The surface this nanobody covers is one face of a helix and the loop that follows it, in an HTH hxlR-type domain-containing protein from Cupriavidus lacunae. It is largely nonpolar, with a serine and two acidic side chains along the helix. All structures here are computed, so every effect on binding is a prediction rather than a measurement.

Target sequence: MENHSSPHAPDVRLAASSRHAIVRATLVLGERWSILIVREAFNGSTRFDEFARSLGIAPNILSARLKSLVARGVLTRKCITCGCRPAYLLTDRGRALQPTLAALESWADIWLPMDQGAAAPSCTELKAPNDHV

Starting nanobody: QVQLVESGGRLVQTGGSLRLSCAASGDTSSISLMGWFRQAPGKEREFVAAILVEFGITYYADSVAGRFTISRDNAKNTVALQMNSLKPEDTAIYYCAASPRGTYLADADYWGQGTQVTVSS

In silico complex, binder last:
Amino acid sequence: MENHSSPHAPDVRLAASSRHAIVRATLVLGERWSILIVREAFNGSTRFDEFARSLGIAPNILSARLKSLVARGVLTRKCITCGCRPAYLLTDRGRALQPTLAALESWADIWLPMDQGAAAPSCTELKAPNDHV
Amino acid sequence: QVQLVESGGRLVQTGGSLRLSCAASGDTSSISLMGWFRQAPGKEREFVAAILVEFGITYYADSVAGRFTISRDNAKNTVALQMNSLKPEDTAIYYCAASPRGTYLADADYWGQGTQVTVSS
């Protein structure tokens, strides 16, 4: 057997993958909660408790994902009122994801029957209180 | 309420071309996807093509990819299905469907009455 398991081949593919646009996009959207948080922001959620209630996500996970989305410029964290209950608002970069999410959802609406066991159970299967997209 | 009206179905020869049209009227502002399904005698209805209305992204079943083209005219809320290189197995009733966001298109609430396409050998 001479299977050339050279680090060269995996290293080259990994480096090329890091430069591909889809790989860069996965840093924002490659984690399920991140996509769902962005979708909830398009539905009008801005407060931590709104995201937590709509998604049924553990608070420590939600906090980490919101921090990541802010760091990547998809959301911005603002203290809107005295007492500092921060709001997480879509930036221009975040709003530019609207057609991307629409394409992902339309693909699912065509190819994935409703009973395929999509996202985690509970509140992620339906739009929360508002669907404004 | 949305009403869908298909037109353009007829008899054509193998290798021929045909253009179907579907006009949507009524409260069309909620429509996200429009598309075509077909049902041959004795078979279940199957997906043919769809378009995401707002962004123009198109989807095709493998059996028609490269031969059929779906397009839209936003000003008229009309989608068209250009069918080239027709084969006898394309013979079916073609139905227009429309759905809002988040609805599986095959289970949509809005369907046209269908238009017959017959491809003779």

Residues are numbered sequentially along each chain, without an antibody numbering scheme. Every replacement is in the binder, and each mutant is compared with the reference, the best design so far.

## Mutant 1: positions 102 and 104

G102->Y and Y104->V both alter CDR3. The glycine's backbone hydrogen-bonds to target D109, while the tyrosine lies against target D109, I110 and loop residues L112, P113 and M114. The mutant underperforms badly in silico and is dropped. No reliable pose emerges; valine may be too short to cover the loop, or the new ring may crowd the helix.

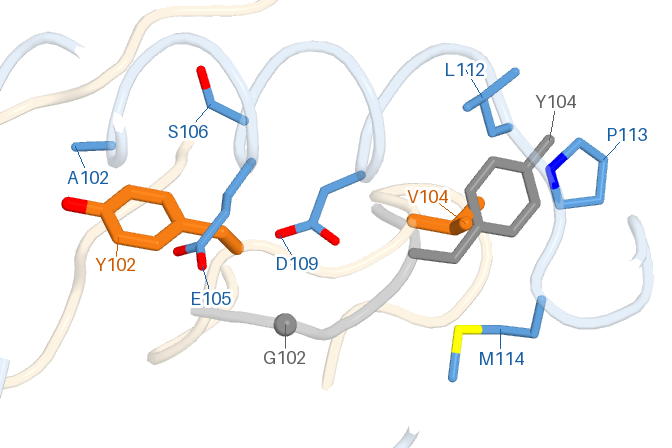
G102->Y and Y104->V overlaid on the reference pose near target D109 and L112 to M114, with old side chains gray, new ones orange and target residues blue. Throughout, dashed lines are the polar contacts of just the one model drawn; the description keeps to bonds found in a majority of the models.

## Mutant 2: positions 55 and 59

In CDR2, F55->L replaces a ring touching target P99 and A102. Y59->R replaces one that contacts target S106, W107 and I110 and hydrogen-bonds to S106 and the A103 backbone. In silico this pair underperforms by a wide margin and is discarded. Its placement is uncertain, but losing two rings and bringing a charge to a nonpolar patch is plausibly costly.

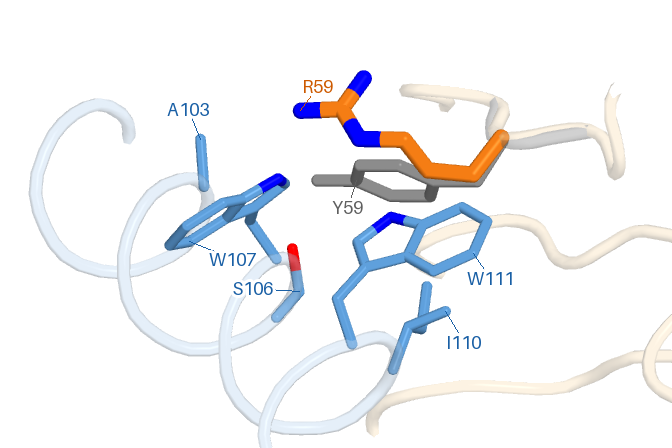
Y59->R overlaid on the reference pose beside target S106, W107 and I110.

## Mutant 3: positions 59 and 102

Y59->F removes the hydroxyl bonded to target A103 and S106, and G102->S adds a side chain where the backbone meets target D109. The mutant roughly matches the reference in silico, so the starting design stays. F59 rests on target A103, S106, W107 and I110, S102 keeps the backbone bond, and binder L52 loses touch with target S106. The ring at 59 seems to matter more than its hydroxyl.

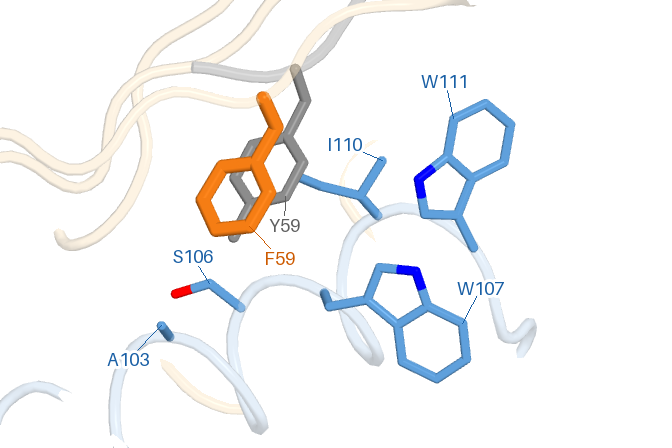
Y59->F among target A103, S106, W107 and I110.

## Mutant 4: positions 55 and 105

F55->Y adds a hydroxyl to the ring over target P99 and A102. L105->F changes a CDR3 residue whose backbone bonds to that of target D109. Together they outperform the reference in silico and are carried forward. The pose shifts, the earlier contacts of both positions persist, and F105 now reaches target I110. That extra nonpolar packing may help, though neither replacement is tested alone.

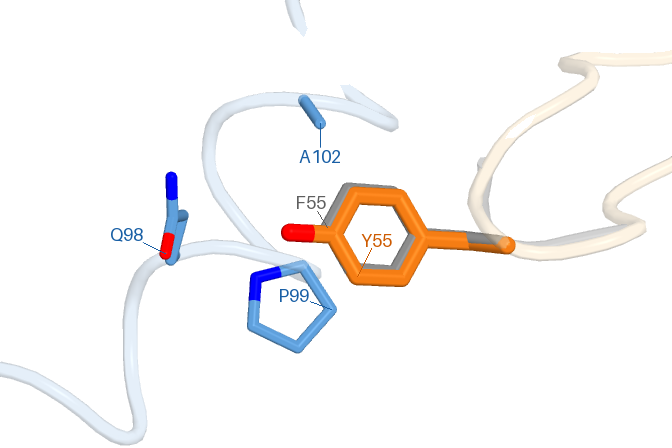
F55->Y near target Q98, P99 and A102, with the old binder overlaid on the new pose.

## Mutant 5: positions 50 and 104

A50->V enlarges a CDR2 residue that only grazes target I110, while Y104->I removes the ring covering target I110 and L112 to M114. Severe underperformance in silico rules the pair out. The model finds no convincing pose. Isoleucine may be a poor substitute for a broad ring, or valine may lack room.

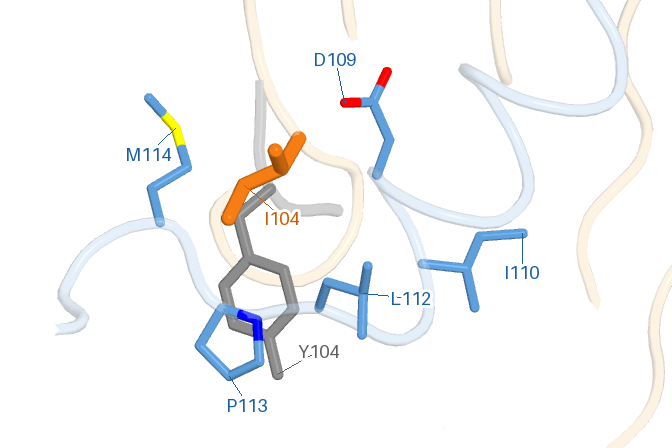
Y104->I overlaid on the reference pose near target I110 and L112 to M114.

## Mutant 6: positions 55 and 104

Y55->F restores the original ring at target P99 and A102, and Y104->R puts a charge in place of the tyrosine on target I110 and the loop. This mutant underperforms in silico and is not kept. F55 holds the same contacts, but R104 touches only target M114. The lost coverage is the likelier cause, although the missing hydroxyl at 55 could contribute.

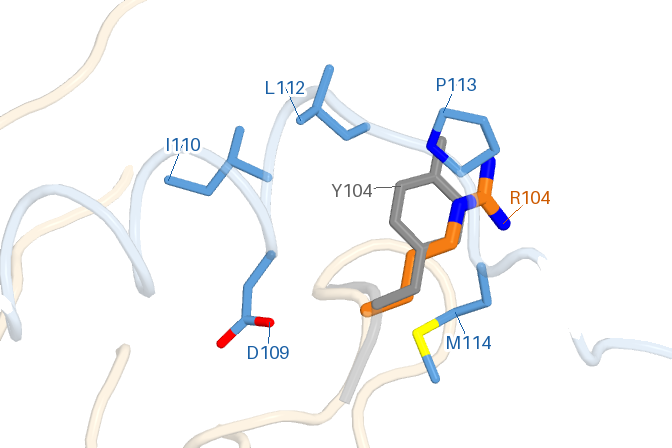
Y104->R beside target I110, L112, P113 and M114.

## Mutant 7: positions 99 and 104

S99->K changes a CDR3 serine with no lasting target contact, and Y104->R again replaces the ring on the target loop. The combination underperforms heavily in silico, leaving the reference unchanged. No dependable pose is found. Beyond the lost ring, lysine might disturb the shape of CDR3, but contacts cannot settle this.

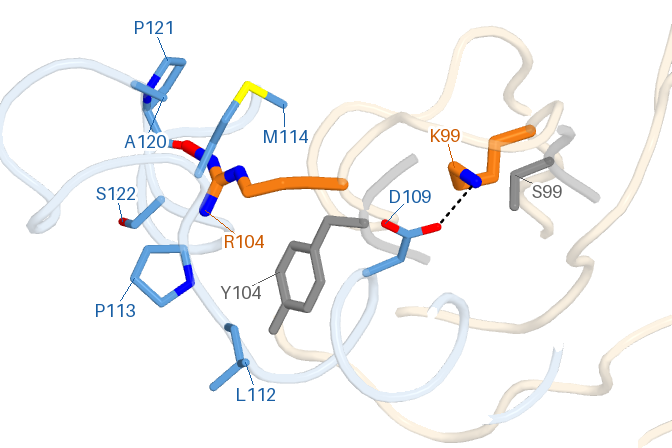
S99->K and Y104->R with target D109 and L112 to M114.

## Mutant 8: positions 33 and 105

L33->G strips the CDR1 side chain that meets target S106 and I110. F105->L returns to leucine where the ring touches target I110 and the backbone bonds to D109. In silico the mutant underperforms drastically and is abandoned. It has no well-defined pose. Since leucine at 105 supports one in the starting design, suspicion falls mainly on a gap left at 33.

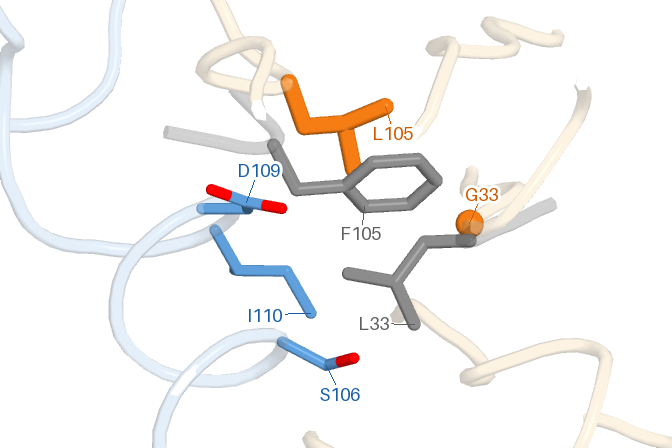
L33->G and F105->L around target S106, D109 and I110.

## Mutant 9: positions 33 and 52

L33->Y enlarges the side chain against target S106 and I110, and L52->N makes a CDR2 contact with target A102 and S106 polar. The pair outperforms in silico and becomes the reference. Y33 keeps the leucine's contacts and adds packing and a hydrogen bond with target D109, while N52 hydrogen-bonds to target S106. Binder Y59 trades its earlier bonds for one to the target W107 backbone, and both it and binder Y104 reach target W111. Pairing the helix's polar groups while extending the packing probably explains the joint gain.

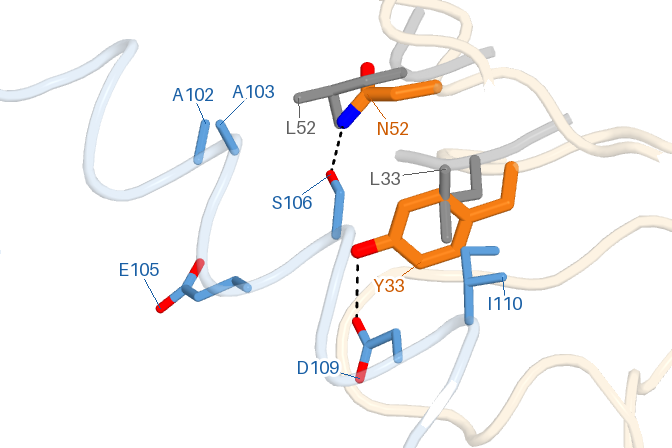
L33->Y and L52->N facing target A102, S106, D109 and I110.

## Mutant 10: positions 33 and 105

Y33->Q replaces the ring on target S106, D109 and I110, and F105->A removes another ring from target I110. The result underperforms sharply in silico and is set aside. No pose is trustworthy, perhaps because that isoleucine loses two nonpolar partners at once.

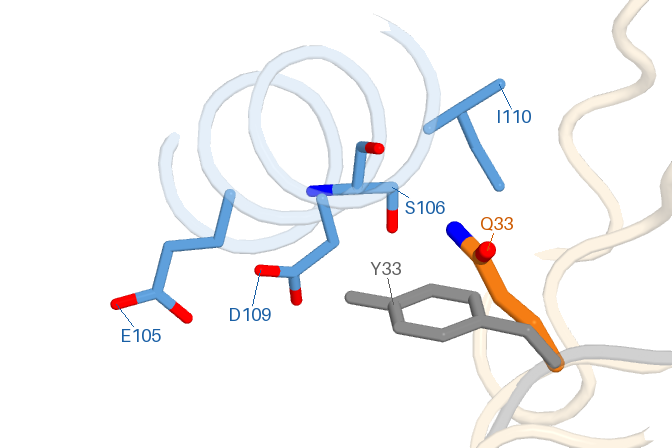
Y33->Q overlaid on the reference pose near target S106, D109 and I110.

## Mutant 11: positions 102 and 104

G102->K adds a long cation where the backbone bonds to target D109, and Y104->D replaces the ring now spanning target I110 to P113. The reference stands, as this mutant greatly underperforms in silico. Its docking is unresolved. A short, charged aspartate likely suits the nonpolar patch poorly, and the lysine's effect cannot be separated out.

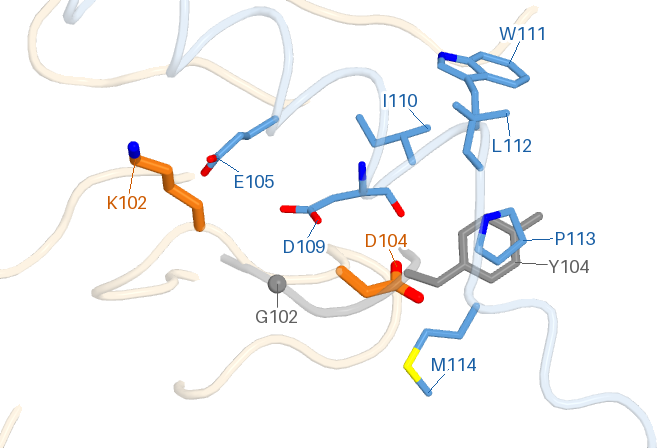
G102->K and Y104->D near target E105 and D109 to M114.

## Mutant 12: positions 33 and 104

Y33->I removes the tyrosine bonded to target D109, and Y104->R removes the one across target I110 to P113. Here the design underperforms steeply in silico, and neither replacement is retained. I33 touches target S106 and I110 but not D109, and R104 again reaches only target M114. Binder Y59 regains its bond to the target A103 backbone but leaves W111. The hold on the helix end appears to loosen from several sides.

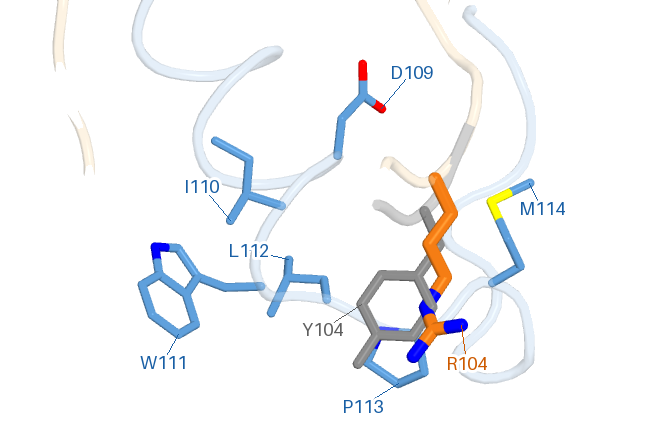
Y104->R alongside target I110 to M114.

## Mutant 13: positions 33 and 59

Y33->R puts a cation in place of the ring on target S106, D109 and I110, while Y59->F removes the hydroxyl bonded to the target W107 backbone. The mutant underperforms in silico and goes no further. In a shifted pose, R33 forms a salt bridge with target D109 and still touches I110, but leaves S106. Binder residues 59 and 104 both lose target W111. The charge pair apparently fails to repay the lost packing.

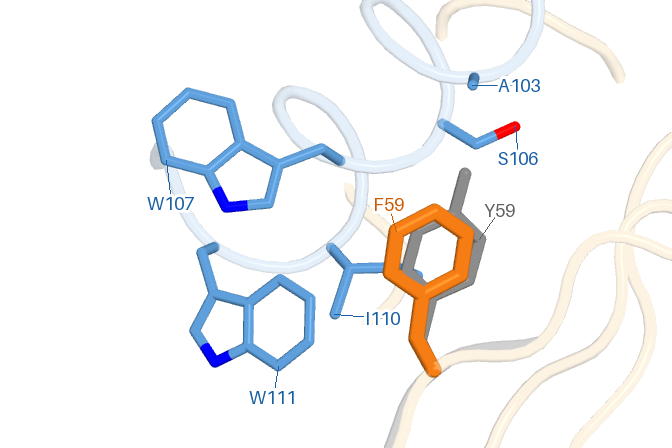
Y59->F near target W107, I110 and W111, with the old binder overlaid on the new pose.

## Mutant 14: positions 52 and 105

N52->G deletes the amide bonded to target S106, and F105->W enlarges the ring on target I110. In silico the pair underperforms, so the reference holds. The pose moves, G52 makes no stable contact, and W105 merely repeats the phenylalanine's contacts. Binder Y59 picks up a bond to target S106, but framework F47 loses target I110. Either the missing amide or the added bulk could be responsible.

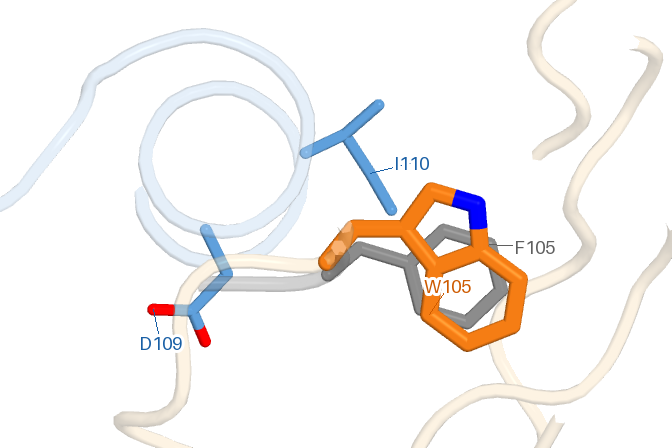
F105->W next to target D109 and I110.

## Mutant 15: positions 59 and 102

Y59->F again removes the hydroxyl bonded to the target W107 backbone, and G102->N adds an amide where the backbone meets target D109. This mutant outperforms in silico and takes over as the reference. F59 keeps its packing on target S106, W107, I110 and W111, and N102 keeps the backbone bond. Neither gains a contact, so the improvement is unexplained; asparagine might steady CDR3.

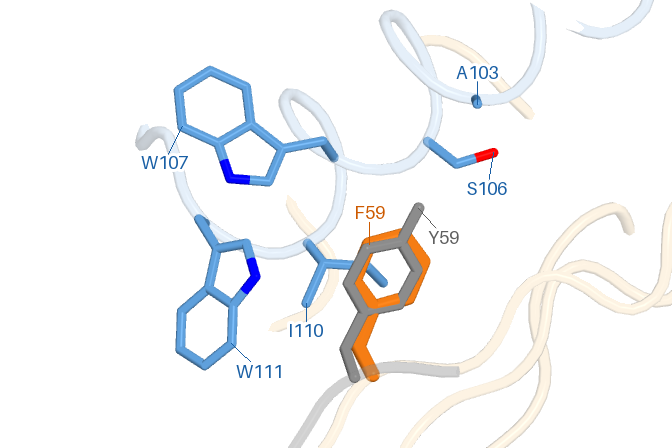
Y59->F against target S106, W107, I110 and W111.

## The resulting design

Mutant 15 is the best overall, carrying L33->Y, L52->N, F55->Y, Y59->F, G102->N and L105->F. It far outperforms the starting nanobody in silico, though its predicted interface is only moderately certain.

Final nanobody: QVQLVESGGRLVQTGGSLRLSCAASGDTSSISYMGWFRQAPGKEREFVAAINVEYGITFYADSVAGRFTISRDNAKNTVALQMNSLKPEDTAIYYCAASPRNTYFADADYWGQGTQVTVSS

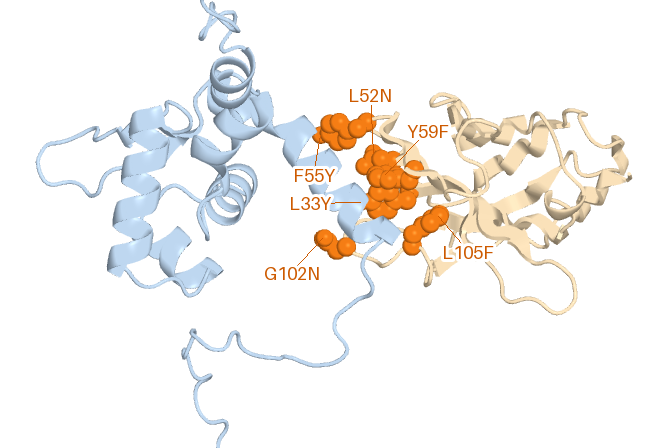
The whole final complex, with the target pale blue, the binder pale orange and side chains that differ from the start as orange spheres.

## What this target wants

The predictions favor aromatic packing around target I110 and W111, supplied by binder Y33, F47, F59, Y104 and F105. Y104 also covers the target loop, and every mutant replacing it underperforms, though always alongside another change. Position 59 can do without its hydroxyl. Further along the helix, binder Y55 covers target P99 and A102, and binder I57 covers target A103.

The favored polar contacts pair binder N52 with target S106, binder R101 with target E105, and binder Y33 with target D109. That aspartate also bonds to the backbone of binder residues 102, 103 and 105, and position 102 accommodates glycine, serine or asparagine.

The predictions argue against shrinking the rings at binder 33, 104 and 105, leaving glycine at 33 or 52, or placing charges at 33, 59 or 104, even where a salt bridge can form.